# Fitting a nanobody to a HIT family protein

The site on this HIT family protein from Bacillota posed a problem of mixed chemistry. Greasy side chains lay among charged residues, histidines and exposed loop backbone, so a binder had to cover the former without burying the latter unpaired.

Target sequence: MCIFCKIISKEIPSSILYEDKDTLAILDVSQVTLGHTLILPKQHFDDFRHAPDETLAHCMSVVQRVADGLEAAFEPIGFNIISNCGEAAGQSVHHLHFHLIPRYDGNDGLTLKFRASQNPNLEEILNVYNKKNNT

Starting nanobody: QVQLQESGGGLVQPGGSLRLSCAASGSISDAQLLGWYRQAPGKQRELVAAIILVVGIHYADSVKGRFTISRDNAKNTVYLQMNSLKPEDTAVYYCTALIEREDAEYWGQGTQVTVSS

A model of the two together, with the target as the first chain:
């Protein structure tokens, strides 16, 4: 039993922004930016790869709805949507959830660092992908 | 594997104080929940206080302002300071830790707290 299942069952309280039959949106305590929200399906799936299409679609509709509410309340100038899948990607709770992180400037609480590959070969990458997927 | 051991329970008069301790046999630093539940005779187990990943520190309404949860990372220990105790606080108090990486919910054996004149 994971912490999110306990929150969904109301055994553990949370700060709920939105709830329907299938989905819950709660504030993340860290508030890396003002309004930092978690959106998660009530049914337990480990990550996006294990969830049905309809679950993913509904989660995204809730993300959109909550983003509209956050915009009305706090007037962010952008959003990041992040779902960590796997330990290497930093997943610590194995219940599918989406971070919705409002952005206000480049010095807020979220920093994304990318290191570009040296001399990537896009044609070769695409060929490998197509061969493995018969496309 | 983690084992939890509570201590500090006992008999106390109304208005008195007790401090419960929960010692863990292993690291609890990345626990998703560290907390205290209680169960009175004939009642369901209820959450009293917890340090909760994502949510923060929570107290049941019936204990808010009187009880304080804390942790000592160096000792792998969780505490519950209980002040202004009432007869309604009489219960067996259980320490718990939820560690998802181990897919495990650990519980102590419980410690009796009795508030009686």
């Amino acid at each position: 039993m994971c912490i999110f299942c306990k929150i969904i069952s109301k055994e553990i309280p949370s700060s709920i922004l939105y709830e329907d039959k299938d989905t819950l949106a709660i504030l993340d305590v860290s508030q890396v930016t003002l309004g930092h929200t978690l959106i998660l399906p009530k049914q337990h799936f480990d990550d996006f790869r294990h969830a049905p299409d309809e679950t993913l679609a509904h989660c995204m509709s809730v993300v959109q709805r909550v983003a509209d509410g956050l915009e009305a309340a706090f007037e962010p100038i952008g959003f990041n949507i992040i779902s960590n899948c796997g330990e290497a990607a930093g997943q610590s709770v194995h219940h599918l959830h989406f971070h919705l992180i409002p952005r206000y400037d480049g010095n807020d609480g979220l920093t994304l660092k990318f290191r570009a590959s040296q001399n990537p070969n896009l044609e070769e990458i695409l060929n490998v992908y197509n061969k493995k997927n018969n496309t | 594997q983690v084992q939890l051991q509570e201590s500090g329970g006992g008999l106390v008069q109304p208005g008195g104080s007790l401090r419960l301790s929960c010692a863990a046999s292993g690291s609890i630093s990345d626990a998703q929940l560290l907390g205290w539940y209680r169960q009175a005779p004939g009642k369901q187990r209820e959450l009293v206080a917890a340090i909760i990943l994502v949510v923060g520190i929570h107290y049941a309404d019936s204990v808010k302002g009187r009880f304080t949860i804390s942790r000592d990372n160096a000792k792998n220990t969780v505490y519950l300071q209980m002040n202004s105790l009432k007869p309604e606080d009489t219960a067996v108090y259980y320490c718990t830790a939820l560690i998802e990486r181990e897919d495990a919910e650990y519980w102590g054996q419980g410690t009796q707290v009795t508030v009686s004149s």

Numbering runs sequentially along each chain, not by an antibody scheme. All structures and all gains, losses and ties were computed, not measured. Each step mutated the parent, meaning the best binder so far.

## 1. L53D+V55Q+G56Y

In the binder's CDR2, L53 grazed target I3 and V93, V55 rested on target I7 and S14, and G56 brushed target V29. With these mutations, the binder's predicted hold on the target was about unchanged, and the parent stayed.

Y56 packed against V29, but Q55 found no steady partner, D53 lay near the like-charged target D28, and neighbours lost contacts with I3, F4 and I12. Gains and losses may have cancelled.

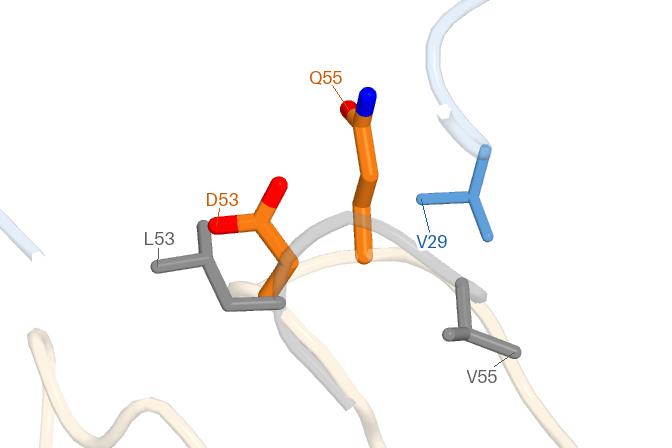
V55Q and L53D near target V29, with the old binder laid onto the new pose, old side chains gray, new ones orange and target residues blue. Throughout, dashed lines are the polar contacts of just the one model drawn; the text goes by what most predictions agree on, which may be fewer bonds.

## 2. L33I+L98D+E100L

Binder L33, in CDR1, covered target I3 and I12. In CDR3, L98 lay against target C2, I3 and K6, while E100 met target V93 and hydrogen-bonded to the H94 backbone. Predicted binding after these mutations was far worse than the parent's.

No reliable pose emerged. Putting charge on a greasy patch while removing a hydrogen-bonding group plausibly hurt, though no single mutation could be blamed.

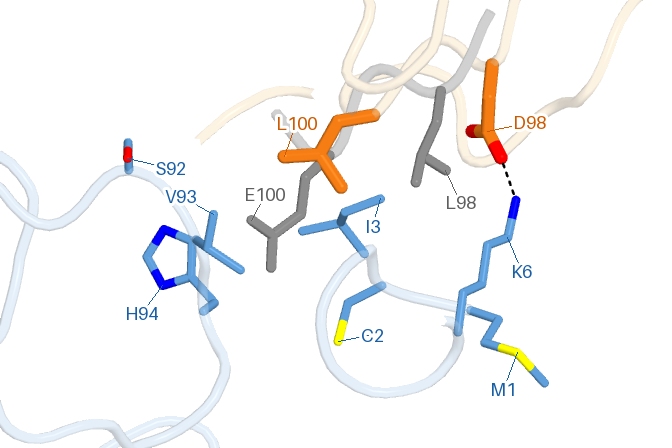
L98D and E100L with target C2, I3, K6, V93 and H94.

## 3. I52T+L98F+D103E

Binder I52, in CDR2, touched target I3 and I12, L98 covered target C2, I3 and K6, and D103 in CDR3 skimmed target M1. The modelled variant seemed no different as a binder and was not kept.

T52 retained only I3, F98 shifted to M1 and C2, and E103 made no lasting contact. Position 98 apparently could accommodate another hydrophobe.

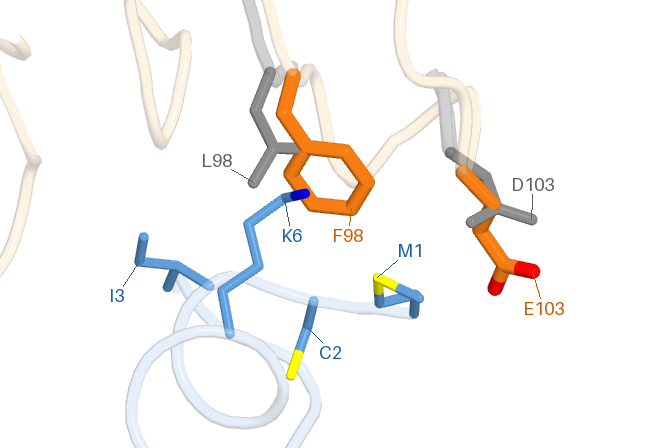
L98F and D103E with target M1, C2, I3 and K6.

## 4. V54Y+H58W+L98W

Binder V54, in CDR2, packed against target F4 and L38 and made a backbone-to-backbone hydrogen bond with V29. H58 leaned on target P13, and L98 on C2, I3 and K6. With these mutations, the predicted hold loosened.

The variant could not be placed confidently. At least one large ring may have been too bulky, but the step could not say which.

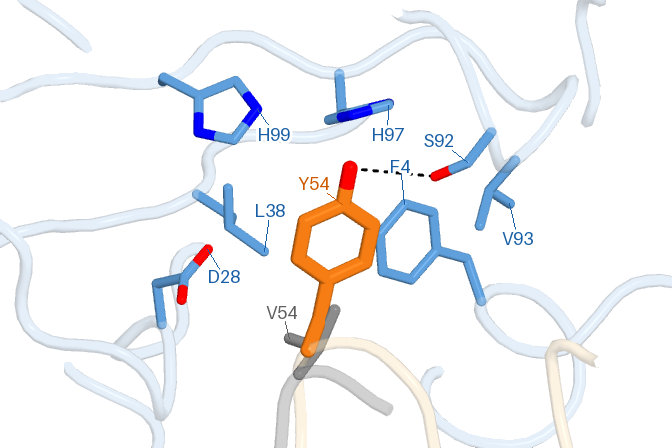
V54Y with target F4, L38, V93 and H99.

## 5. I52V

Binder I52 sat against two target isoleucines, I3 and I12. Predicted binding after this mutation was better than the parent's, and the variant became the new parent.

V52 kept both partners, so the contacts alone did not explain the gain. Valine, one carbon shorter but still greasy, perhaps fitted with less crowding.

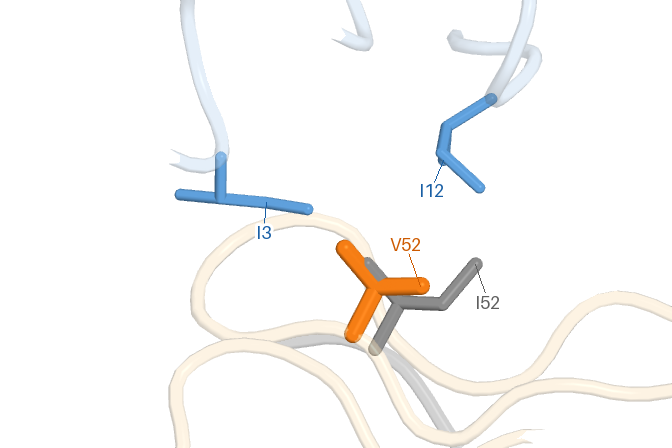
I52V with target I3 and I12.

## 6. G56E

Binder G56, lacking a side chain, only brushed target V29. Modelled with the target, the variant appeared to be a weaker binder and was dropped.

E56 packed against V29, and a few contacts formed elsewhere, but binder V54 lost F4, L38 and its backbone bond to V29. The mutation probably unseated the CDR2 tip.

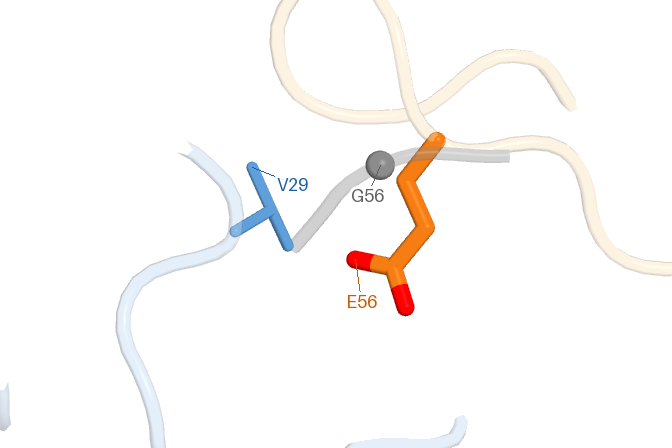
G56E beside target V29.

## 7. V54I+V55G+D103Y

Binder V54 held target F4, L38 and the V29 backbone, V55 touched target I7 and S14, and in this parent D103 hydrogen-bonded to the target M1 backbone. With these mutations, the computed hold slackened.

I54 touched I3 and F4 but lost L38 and the backbone bond, while G55 gave up I7 and S14. Y103 reached target C2, H44 and H94, and binder R101 paired with target E87, though E100 lost a bond to H94. The CDR3 gains apparently could not offset the losses.

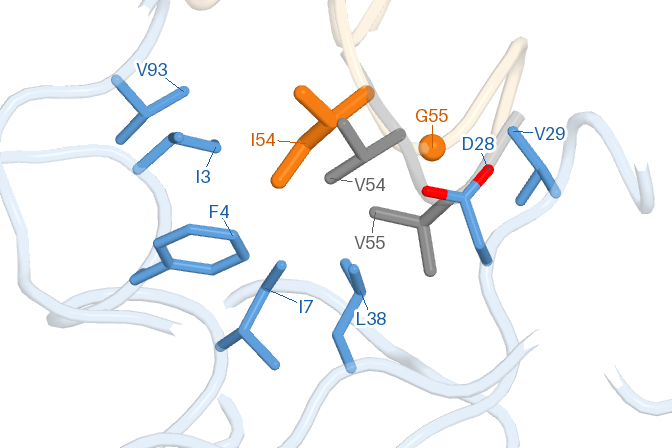
V54I and V55G with target I3, F4, I7, V29 and L38.

## 8. L53T+G56R+E100Q

Binder L53 grazed target S92 and V93, G56 skimmed target V29, and E100 packed against and hydrogen-bonded to target H94. Predicted binding after these mutations fell far below the parent's.

There was no trustworthy pose to inspect. Losing the glycine or the acid beside H94 could have been responsible, but neither was isolated here.

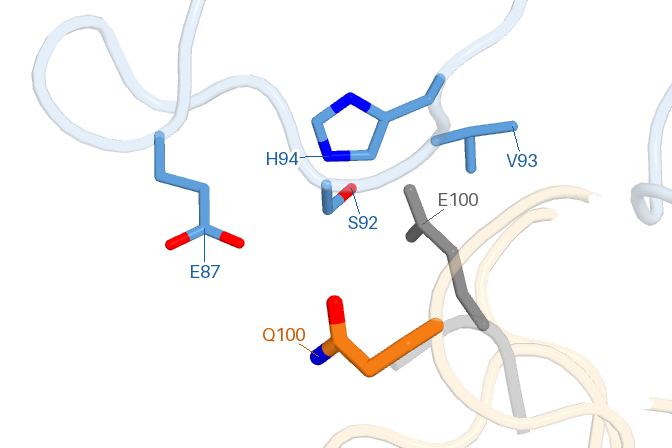
E100Q with target E87, S92, V93 and H94.

## 9. H58V

Binder H58, in CDR2, rested on target P13. The modelled variant was seemingly a stronger binder and became the parent, carrying I52V with it.

V58 still met P13. Binder framework residues L47 and Y37 now packed against target I12 and E11, respectively, and Q32 moved its hydrogen bond from the target backbone at I3 to that at S92. A compact, nonpolar side chain likely suited the proline and let the framework settle closer.

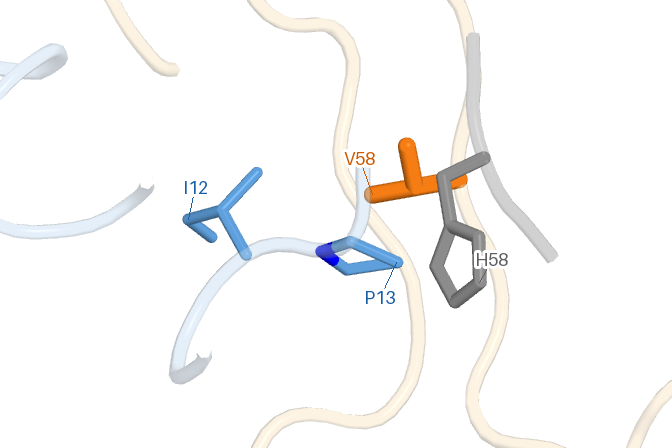
H58V with target I12 and P13.

## 10. G56I

Binder G56 still made only glancing contact with target V29. With G56I, the predicted hold loosened greatly.

I56 packed against V29, but binder V54 again lost F4, L38 and its backbone bond. A greasy side chain thus did the same damage as an acidic one, suggesting a problem of loop shape more than charge.

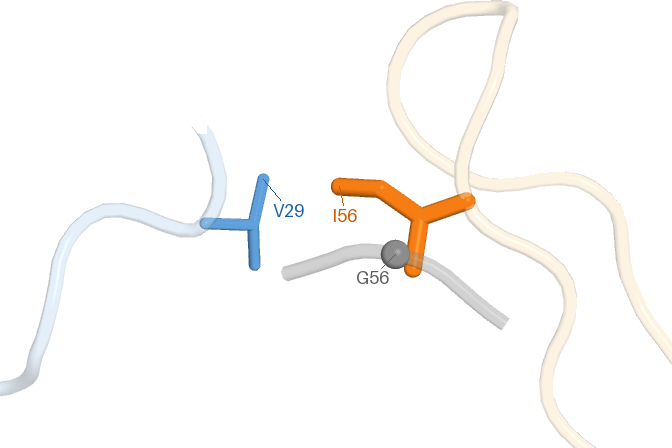
G56I beside target V29.

## 11. Q32N+V54Y+E100D

Binder Q32, in CDR1, touched target I3 and bonded to the S92 backbone. V54 held target F4, L38 and the V29 backbone, and E100 engaged target V93 and H94. Predicted binding after these mutations surpassed the parent's, and all three were carried forward.

Y54 kept valine's contacts and added target V93 and H99. D100 preserved the hydrogen bonds to H94, while N32 kept I3 but released S92. Binder V58 also took over I12 from L47. The ring plausibly filled spare room, though credit belonged to the set. Step 4 had also included Y54, so its trouble probably came from the tryptophans or the earlier parent.

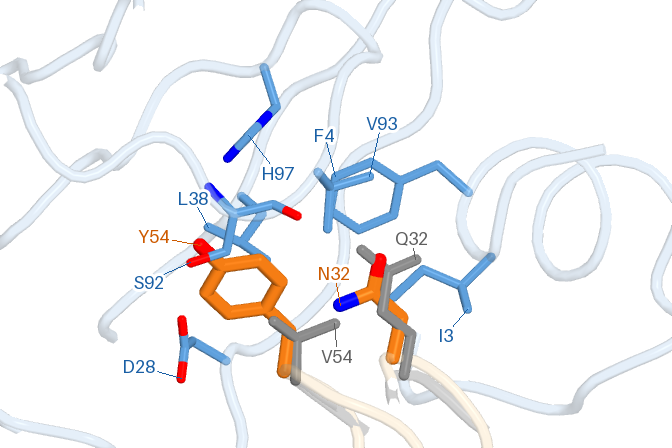
V54Y and Q32N with target I3, F4, L38, S92 and V93.

## 12. G56A

Binder G56, now near Y54, lightly touched target V29. The modelled variant looked like a far weaker binder and was discarded.

A56 packed against V29 and Y54 gained a hydrogen bond to target S92, so the contacts did not explain the drop. The loop may need a backbone conformation that glycine adopts most easily. Tyrosine had been tolerated here in step 1, but alongside two nearby mutations that may have reshaped the loop.

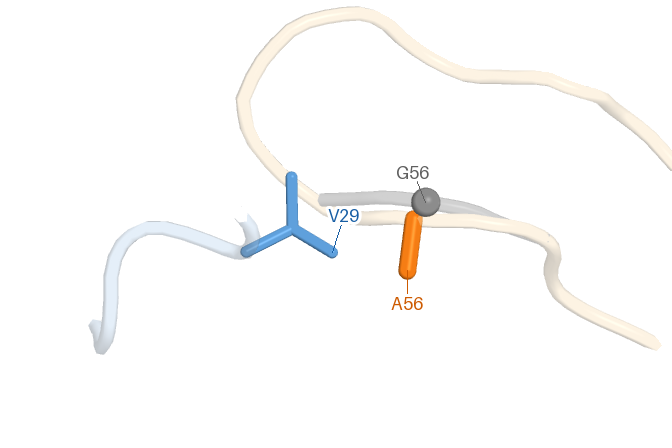
G56A beside target V29.

## 13. Y54V+V58H+E105M

Binder Y54 touched target F4, V29, L38, V93 and H99, and V58 covered target I12 and P13. In CDR3, E105 formed a salt bridge with target K6. With these mutations, the expected hold loosened sharply.

V54 lost V93 and H99, H58 lost I12, and M105 merely lay against K6. Reduced packing and the missing charge pair probably both contributed.

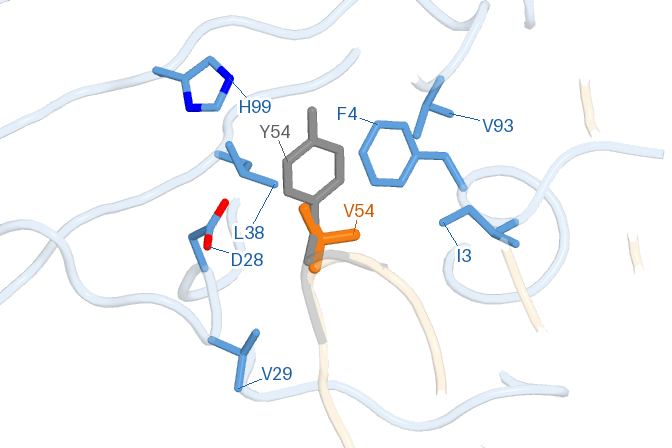
Y54V with target F4, V29, L38, V93 and H99.

## 14. Y54V+Y59M+D100S

Binder Y54 reached from target F4 and L38 to V93 and H99, Y59 in CDR2 grazed target P13, and D100 touched target V93 and bonded to H94. Predicted binding after these mutations was worse than the parent's.

V54 picked up target D28 but again lost V93 and H99. M59 had no stable partner, and S100 abandoned H94, only skimming S92. The result was consistent with both ring and acid being useful, without separating them.

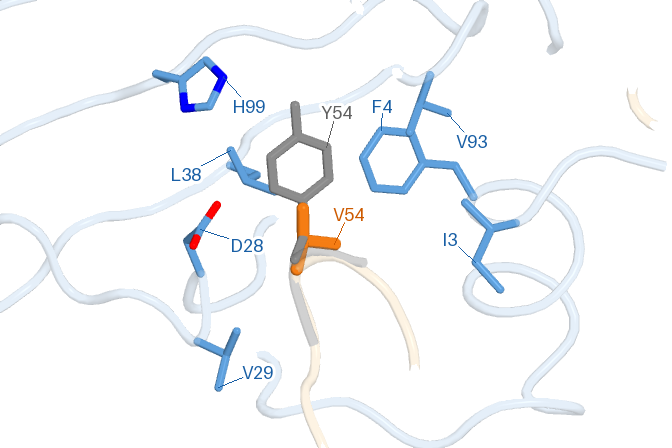
Y54V with target F4, D28, L38, V93 and H99.

## 15. V52I

Binder V52 sat against target I3 and I12. With isoleucine restored, the modelled variant seemed a weaker binder, and the parent stayed.

I52 touched the same pair, but binder V58 lost I12. The extra carbon probably crowded this patch, in agreement with step 5.

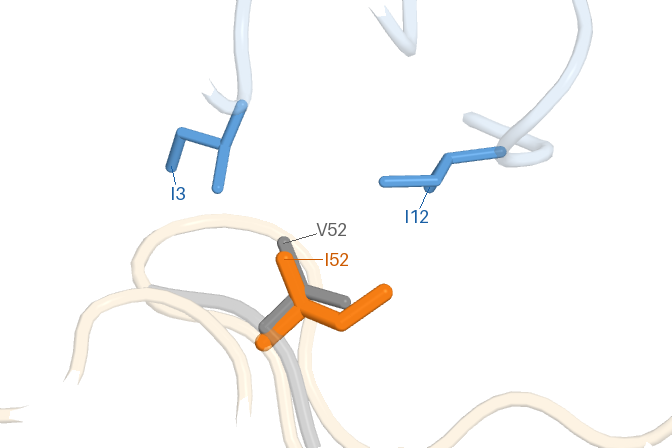
V52I with target I3 and I12.

## What this target wants from a binder

The best design came from step 11 and carried Q32N+I52V+V54Y+H58V+E100D. It had a confidently modelled interface and was predicted to bind far better than the starting nanobody.

Final sequence: QVQLQESGGGLVQPGGSLRLSCAASGSISDANLLGWYRQAPGKQRELVAAIVLYVGIVYADSVKGRFTISRDNAKNTVYLQMNSLKPEDTAVYYCTALIDREDAEYWGQGTQVTVSS

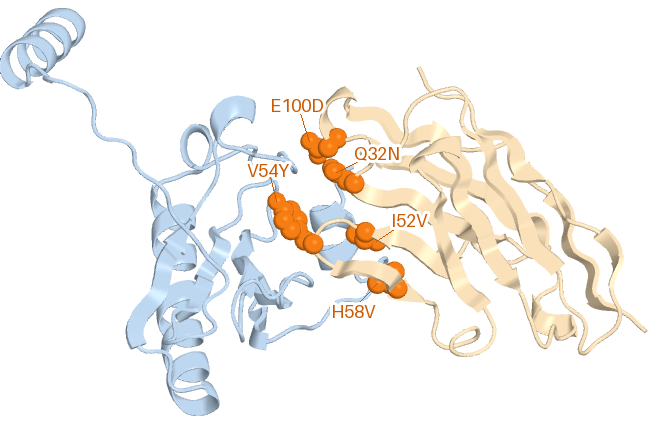
The whole final complex, with the target pale blue, the binder pale orange and side chains that differ from the start as orange spheres.

The predictions favored a close-fitting hydrophobic cover over target I3, I7, I12 and P13, supplied by binder L33, V52, V55, V58 and L98. Single mutations supported valine over isoleucine at 52 and over histidine at 58. At binder 54, they favored tyrosine, as part of a combination, reaching target F4, L38, V93 and H99 while its backbone bonded to V29.

Around that core, the favored design placed polar partners: an acid at binder 100 for target H94, binder E105 for target K6, and binder Y37 for target E11. These roles rested on contacts and combined mutations, so they were less certain.

The predictions argued most clearly against replacing binder G56 on its own, even with alanine. More tentatively, they disfavored charge at 98, tryptophans at 58 and 98 together, and removing the acids at 100 or 105. An added contact was no assurance of better predicted binding, especially when it unseated the CDR2 tip.